Substitutions at the interface between a nanobody and a bacterial pyrophosphokinase

The starting design was a 118-residue nanobody that sat, mainly through CDR2 and CDR3, against 2-amino-4-hydroxy-6-hydroxymethyldihydropteridine pyrophosphokinase from Cardiobacteriaceae. All structures and binding outcomes described here were computed, and none was measured. Residues are numbered sequentially along each chain, without an antibody numbering scheme.

Target sequence: MHQHHTWIAFGSNQDQPIQQLLVARNRLAQHSGVTEIKASSLYKTPPWGYEQQPDFYNAVIHYKTNLSPLKLLELLQTIEQEQHRMRTIKNGPRTLDLDILLFDNETLETDLLTLPHPRMHERAFVIQPLTEISPNICIGKYGKAEALLKQLDTSHQTKLKIEYWK

Starting design: EVQLQESGGGLVQAGGSLRLSCAASGSIAGLAELGWYRQAPGKQREVVAVIYRYGVTNYVDSVKGRFTISRDNAKNTVYLQMNSLKPEDTAVYYCNVREPLSRGEREWGKGTLVTVSS

This is the structural model for those sequences.
Amino acid sequence: MHQHHTWIAFGSNQDQPIQQLLVARNRLAQHSGVTEIKASSLYKTPPWGYEQQPDFYNAVIHYKTNLSPLKLLELLQTIEQEQHRMRTIKNGPRTLDLDILLFDNETLETDLLTLPHPRMHERAFVIQPLTEISPNICIGKYGKAEALLKQLDTSHQTKLKIEYWK
Amino acid sequence: EVQLQESGGGLVQAGGSLRLSCAASGSIAGLAELGWYRQAPGKQREVVAVIYRYGVTNYVDSVKGRFTISRDNAKNTVYLQMNSLKPEDTAVYYCNVREPLSRGEREWGKGTLVTVSS
């Protein structure tokens, strides 16, 4: 069975979002089919367009895996569900997202999963942490992460120094 | 960008039922969550029900056991079945969707009015 390389975006604005991201990271690390290679720092970004939402915390983590893209998606969705983001939904649900950005150099276009992720190249909160850990990675036809980062506005993003995240 | 249109609202007696529909202009299969919110006159918009990818659902306590959210991916439509309606359910009902990696951004429908008379 061959090993694959995959990059997964982590994002949350739940109550205690850093703790929620740590729980998700640890749950993924417990699965025998994935091996963490390198994690980006956590980044704090404002919500897009709506000021009543809390700030978002984002990271990208590079893994090796023997899972197929769809099996990996299944695992990520199971971890999301386990964290019960709606126990107290009085003012709307908070988000916890685990998304596959890239899987080897594969292209995939199905109803469930598109690879590379179709809008990652436009999003500084994805490209900045990705570039931190994999600056020369190519994102399909859009080129290298470090070149894309030069074209994106990162002025509202804050790289955090969180010792227990590393 | 997904555009949303609600339908199925109207006037109903207390204890009655309505089914709301929300037609999407594009595929809903890959969206991170789909939801129904409501806004009563003079009140803030509140969540009613959410359905995630792979079918997990959540409800606000006041509607549990009475309302059911569902989806039909082939028709790109989200539903809210509302049973045992009460006057306090009177509101404009909005559907919404959230894409993955959206930082909480949602696309909203224009709303459909539900009035429950006693």

In CDR2, binder R53 paired with target D99, while binder Y54 and V56 lay against target helix residues Q77 and Q81. In CDR3, binder R98 and E99 formed salt bridges with target D97 and R119, and binder L101 and R103 both reached target F125. Each mutant was made from, and compared with, the best design at that point, termed the parent sequence.

R103Y replaced a CDR3 arginine that rested against target W48, F56 and F125. Predicted binding strength was higher than for the parent sequence, and the substitution was kept. The tyrosine met target T45, F56 and F125, and new hydrogen bonds joined binder Y54, N58 and R106 to target Q81, H84 and Q14, respectively. A ring probably suited this aromatic patch better than a charged side chain.

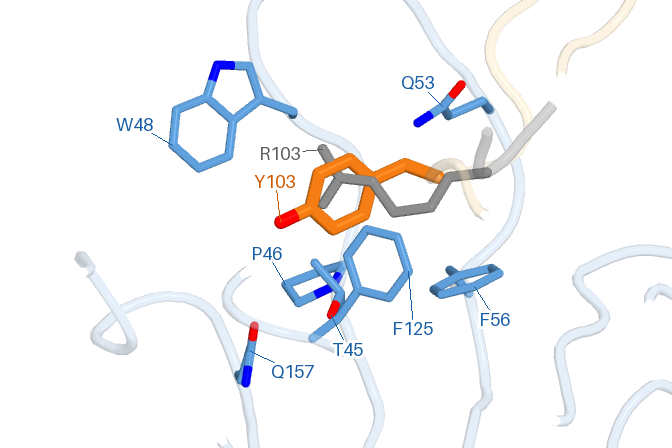
R103Y, with the old side chain in gray, the new one in orange, and target residues including T45, W48, F56 and F125 in blue. These views use one predicted model apiece and draw its polar contacts as dashes; the text follows the consensus of the predictions, so the two can differ.

Y52F removed the hydroxyl from a CDR2 tyrosine that contacted target H84 and hydrogen-bonded to the backbone of target R94. This form of the binder was predicted to grip less tightly and was set aside. Phenylalanine kept the histidine contact but could not make the hydrogen bond, suggesting that the hydroxyl helped to anchor the loop.

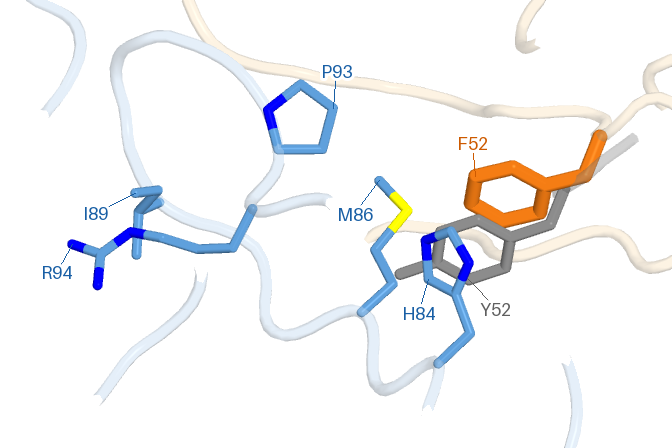
Y52F beside target H84, P93 and R94.

R53K altered the neighbouring arginine, which in the parent sequence formed salt bridges with target E80 and D99 and bonded to the backbone of target L98. Following the substitution, the modelled complex showed impaired binding. Lysine only grazed target E80. Charge alone seemed insufficient, presumably because an amine cannot span several acceptors as a broad guanidinium group can.

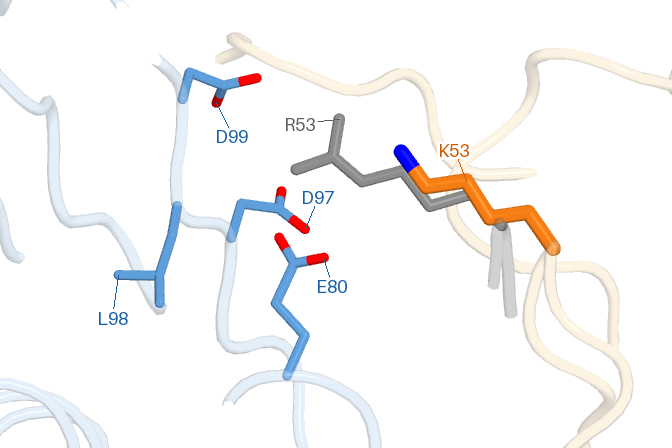
R53K with target E80, D97, L98 and D99.

E99D shortened the CDR3 glutamate that paired with target R119. The resulting complex was predicted to be less stable. The salt bridge survived, but binder Y54 lost contacts with target E80 and Q81, and binder L101 parted from target V126. Maintaining the pair with a shorter side chain may have pulled the binder out of its preferred position.

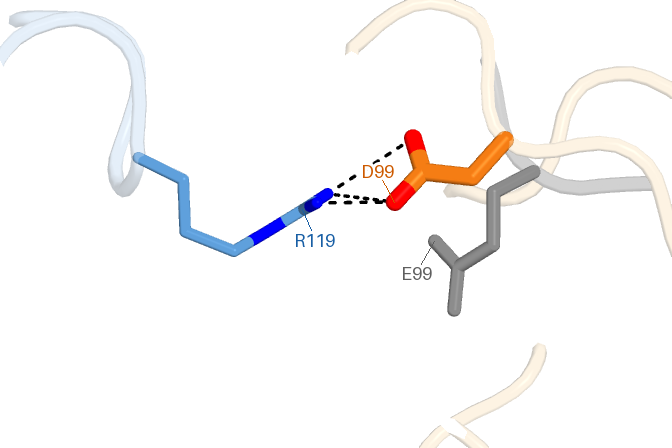
Binder substitution E99D opposite target R119.

V56T modified a CDR2 valine lying against target Q81, H84 and R85. Computed affinity rose, and the mutant became the parent sequence. Threonine stayed against target H84 and R85, while the backbone of binder P100 gained a hydrogen bond to target R119. Similar to valine in shape but more polar, it was plausibly a better match for this polar surface.

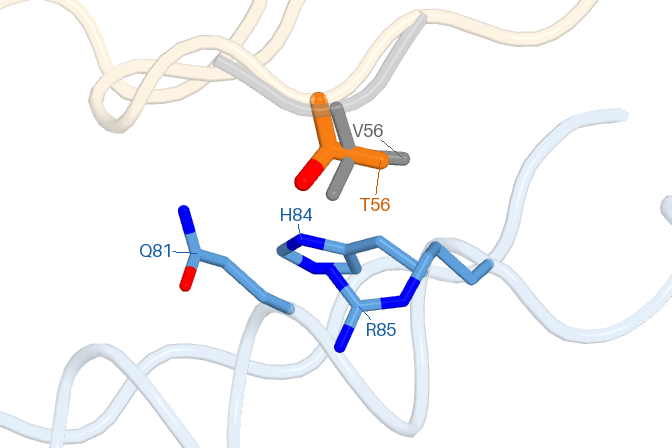
V56T beside target Q81, H84 and R85.

T56L then replaced that threonine, next to target H84 and R85, with a larger, nonpolar residue. It was predicted to be a strongly affinity-reducing change. Leucine also reached target Q81, but the hydrogen bonds from binder Y52 to target R94 and from binder Y54 to target Q81 disappeared. Its bulk probably displaced these neighbours.

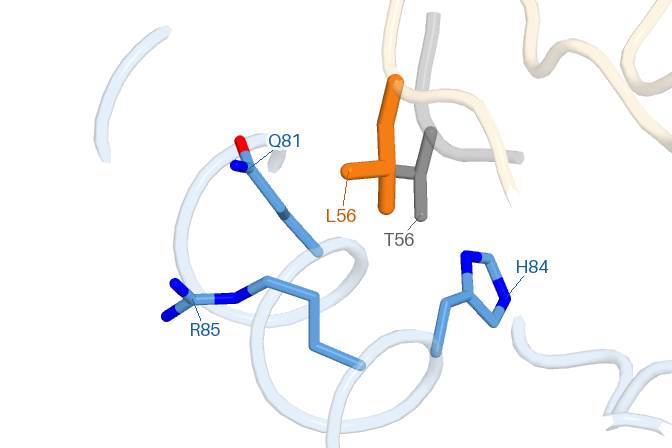
T56L beside target Q81, H84 and R85.

P100R exchanged the CDR3 proline whose backbone bonded to target R119. Predicted binding strength was about level with that of the parent sequence, which was retained. The arginine formed salt bridges with target E80, D97 and D99 and bonded to the backbone of target L98, but binder R53 lost its own hold on that site. One arginine had apparently taken the place of another, with little net gain.

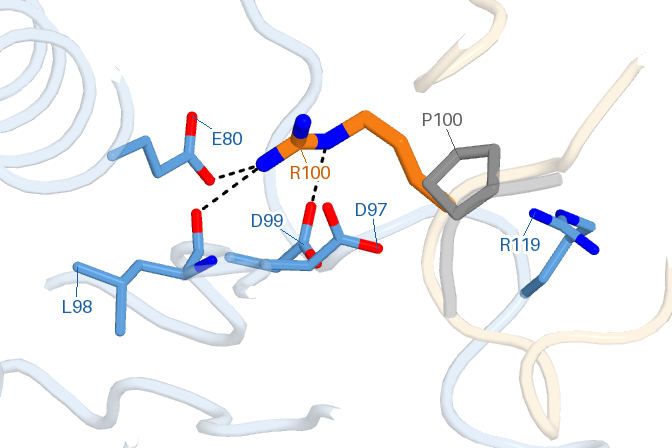
P100R with target E80, D97, L98, D99 and R119.

Y54L replaced the CDR2 tyrosine that lay along target Q77, E80 and Q81, its backbone bonded to the last of these. The mutant was expected to hold the target less tightly. The binder shifted, bringing the leucine against target L73, E74, Q77 and L112. Binder Y52 lost target H84 and R94, and binder R53 lost target E80, a cost that the new hydrophobic contacts seemingly did not repay.

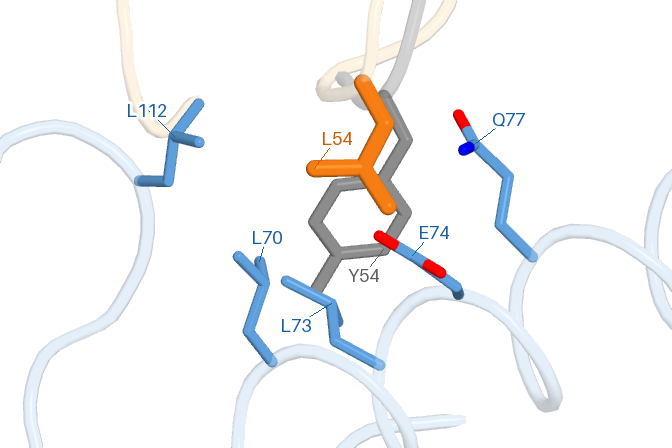
Y54L near target L73, E74, Q77 and L112, with the old binder laid onto the new pose.

P100A put alanine in place of the proline whose backbone bonded to target R119. The modelled complex showed improved binding, and the substitution was carried forward. The backbone bond persisted, while binder E99 lost its salt bridge to target R119, so the contacts did not explain the gain. Removing the proline ring may have let the loop relax without adding bulk.

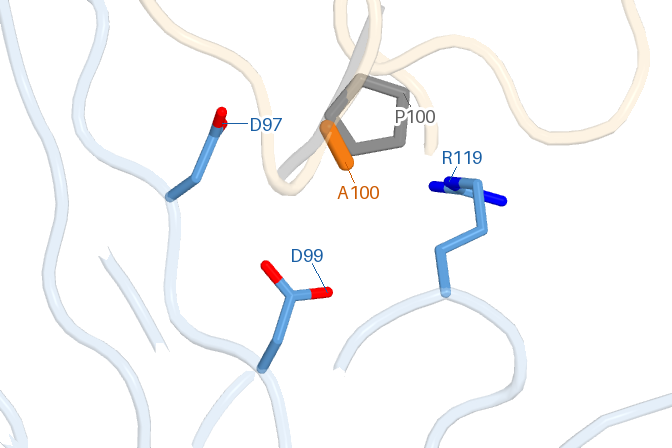
P100A with target D97, D99 and R119.

Y54L was tried again in this new parent sequence, where the tyrosine still lay along target Q77, E80 and Q81. The complex was predicted to be far less stable. Leucine again settled by target L73 and L112 as the binder moved, and binder Y52 and R53 lost their bonds to the target backbone. The repeated shift suggested that the tyrosine kept CDR2 in register on the helix.

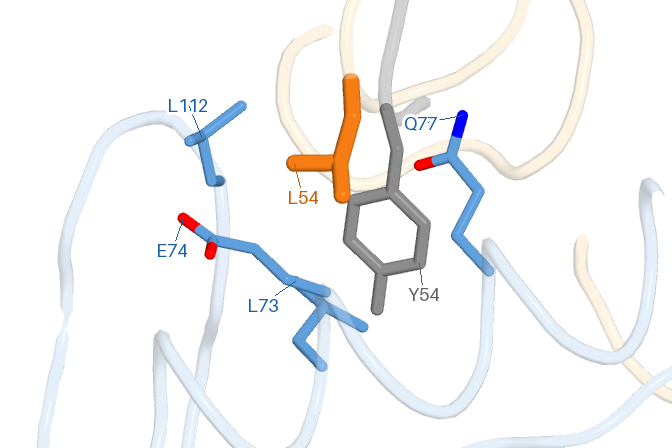
Y54L with target L73, E74, Q77 and L112, the old binder superposed on the new pose.

S102H enlarged a CDR3 serine that only brushed target F56 and F125. Computed affinity fell sharply. Histidine made just a glancing contact with target F56, while binder L101 left target L101, H117 and M120 and engaged target D97. The larger residue probably levered the adjacent leucine out of position.

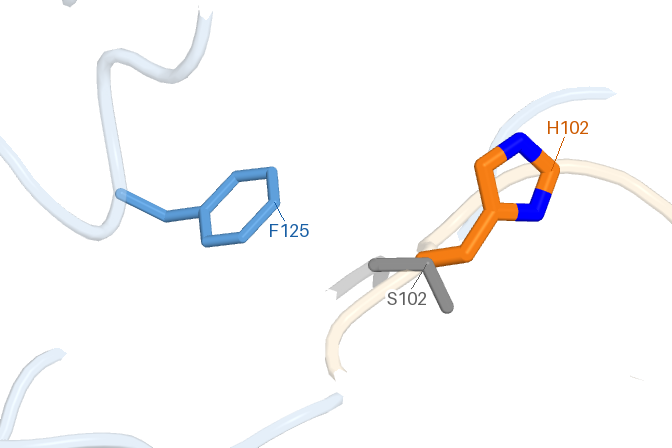
S102H near target F125.

Y59M changed a CDR2 tyrosine in marginal contact with target I89. The change was predicted to be roughly affinity-neutral and was not kept. Methionine was similarly peripheral, skimming target T88, as would fit a position that contributed little to the interface.

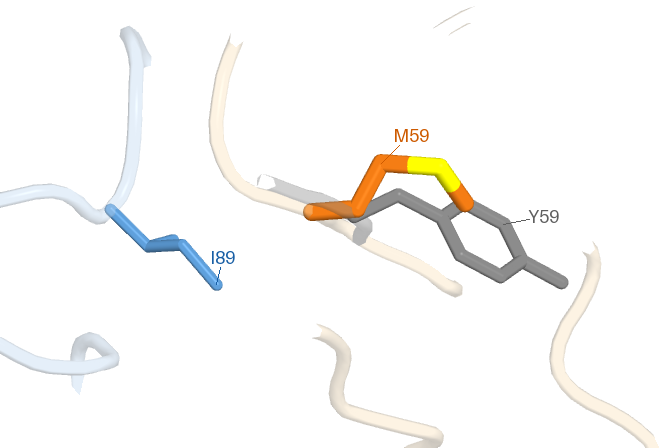
Y59M near target I89.

A100F placed an aromatic ring on the CDR3 alanine whose backbone bonded to target R119. Predicted binding strength was far lower than for the parent sequence. The ring pressed against target D97 and D99, the backbone bond moved to target R123, and binder T56 lost target H84 and R85. Covering carboxylates with a bulky group that, unlike arginine, offered no countercharge was probably costly.

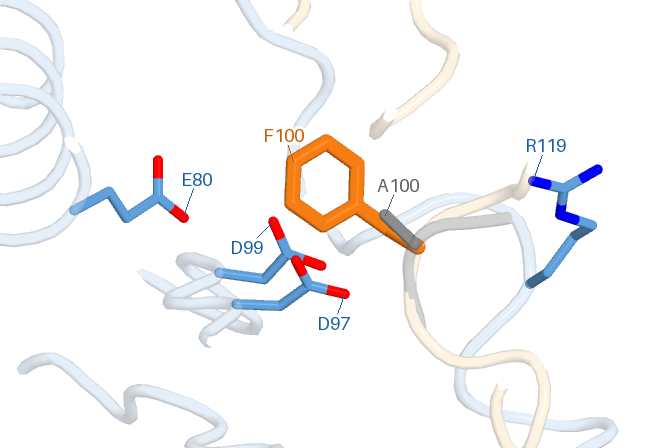
A100F with target E80, D97, D99 and R119.

Y52S removed the ring of the CDR2 tyrosine that lay against target H84 and R94 and bonded to the latter's backbone. This form was predicted to grip much less tightly. Serine made no lasting contact, and binder Y54, T56 and N58 all lost interactions. Together with the milder effect of Y52F, this implied that both ring and hydroxyl mattered.

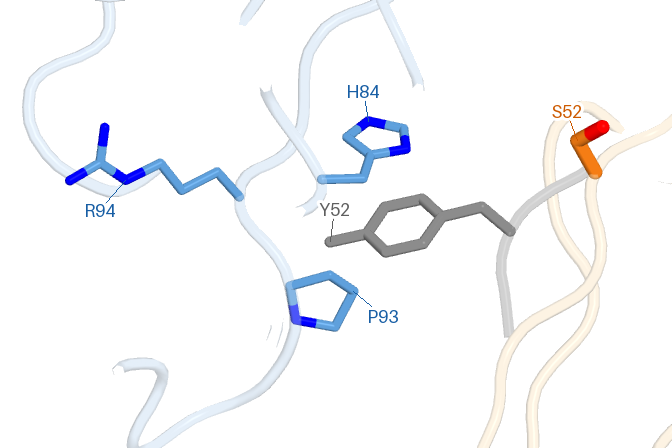
Y52S beside target H84, P93 and R94.

Y103N replaced the CDR3 tyrosine, by then nestled among target T45, W48, F56 and F125. The modelled complex showed impaired binding. Asparagine still touched target F56 and F125, and it added a hydrogen bond to target N58 and a backbone bond to target W48. These polar gains apparently could not replace the broad surface of the ring.

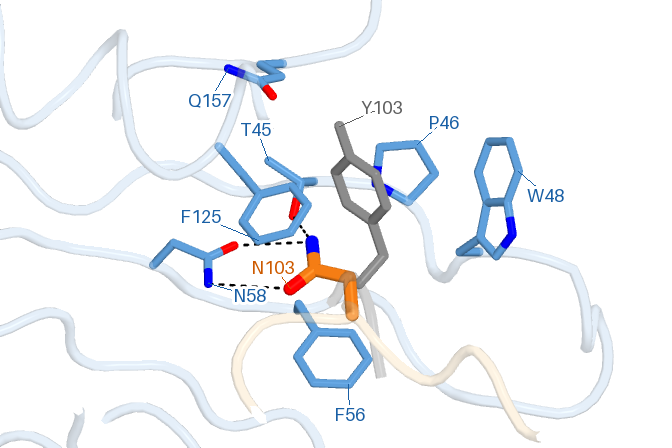
Y103N among target T45, W48, F56, N58 and F125.

A100N introduced an amide at the alanine whose backbone bonded to target R119. The complex was computed to be much less stable. Asparagine hydrogen-bonded to target D99 and H117, but, as with phenylalanine, the backbone bond switched to target R123 and binder T56 lost target H84 and R85. Added uncharged bulk here seemed to unsettle CDR2, whether it was polar or not.

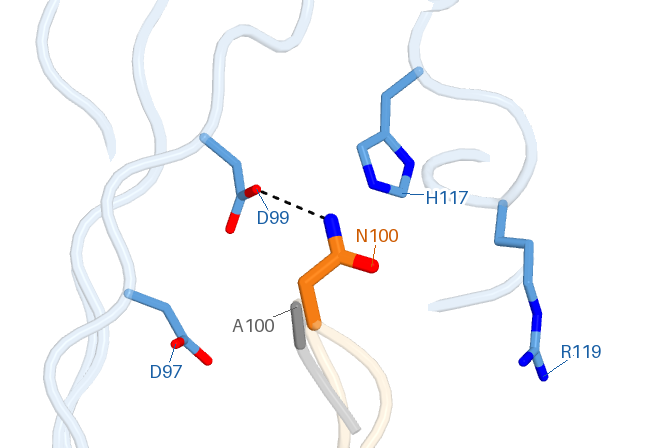
A100N with target D97, D99, H117 and R119.

L101K put a charge in place of the CDR3 leucine, which was enclosed by target D99, L101, H117, M120, F125 and V126 and bonded through its backbone to target R123. Predicted affinity fell steeply. The binder could not be placed reliably, so no new contacts could be assigned. Burying a charged amine in this largely hydrophobic pocket was the likely obstacle.

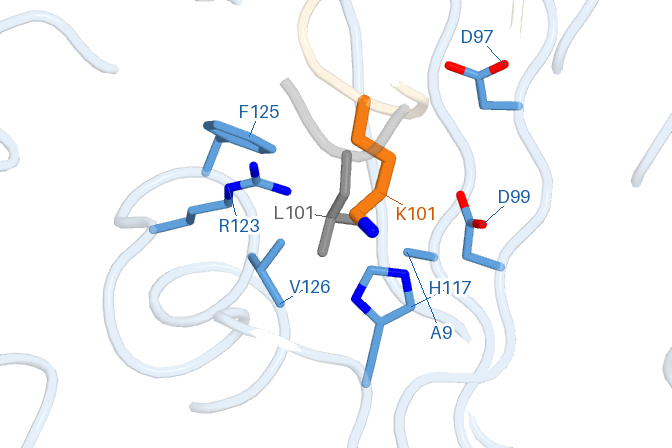
Binder substitution L101K with target D99, H117, R123, F125 and V126.

L101W exchanged the same enclosed binder leucine for tryptophan. This was predicted to be a strongly affinity-reducing change. Tryptophan kept most of the pocket contacts, though not target M120, and added a hydrogen bond to target H117. The contacts alone did not explain so large a loss, although the rigid indole may have fitted the pocket poorly.

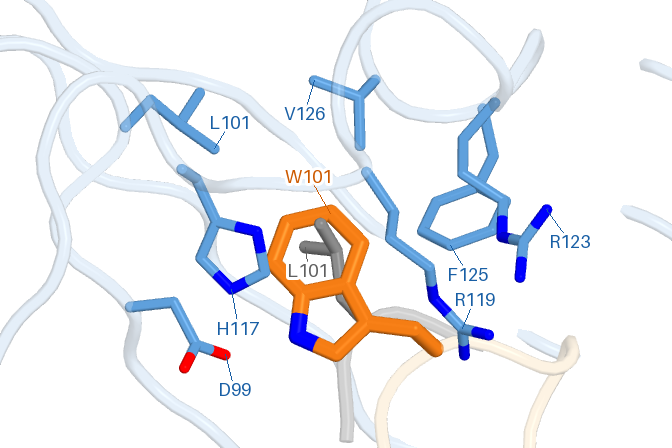
Binder substitution L101W among target D99, L101, H117, F125 and V126.

The best design overall carried V56T+P100A+R103Y. It was predicted to bind far better than the starting design, and its interface was modelled with moderate confidence.

Final design: EVQLQESGGGLVQAGGSLRLSCAASGSIAGLAELGWYRQAPGKQREVVAVIYRYGTTNYVDSVKGRFTISRDNAKNTVYLQMNSLKPEDTAVYYCNVREALSYGEREWGKGTLVTVSS

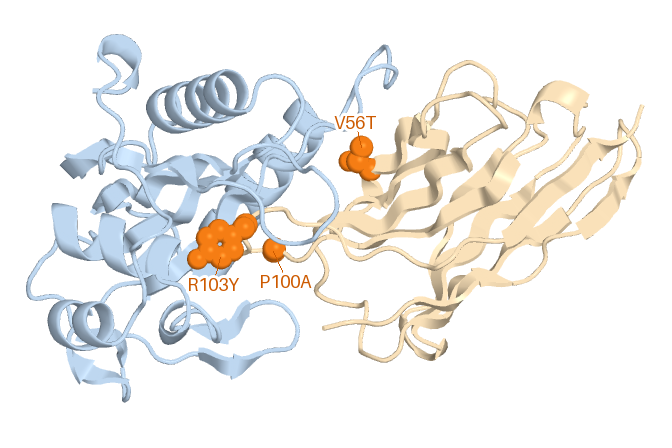
The whole final complex, with the target in pale blue, the binder in pale orange, and the side chains changed by V56T+P100A+R103Y as orange spheres.

In CDR2, the predictions favoured tyrosine at binder position 52, with its ring on target H84 and its hydroxyl bonded to the backbone of target R94. They also favoured arginine at 53 to span target E80 and D99, tyrosine at 54 to lie along the target helix from Q77 to Q81, and a compact, polar threonine at 56 beside target H84 and R85. In CDR3, they preferred glutamate to aspartate at binder position 99, a small alanine at 100, leucine at 101 for the pocket around target M120, F125 and V126, a small serine at 102, and tyrosine at 103 for the aromatic patch of target W48, F56 and F125.

The predictions disfavoured added bulk at binder positions 56 and 102, larger uncharged residues at 100, a charged or oversized residue at 101, and loss of the ring at 52, 54 or 103. New contacts brought no predicted benefit when they came at the expense of the CDR2 network or the seating of binder L101.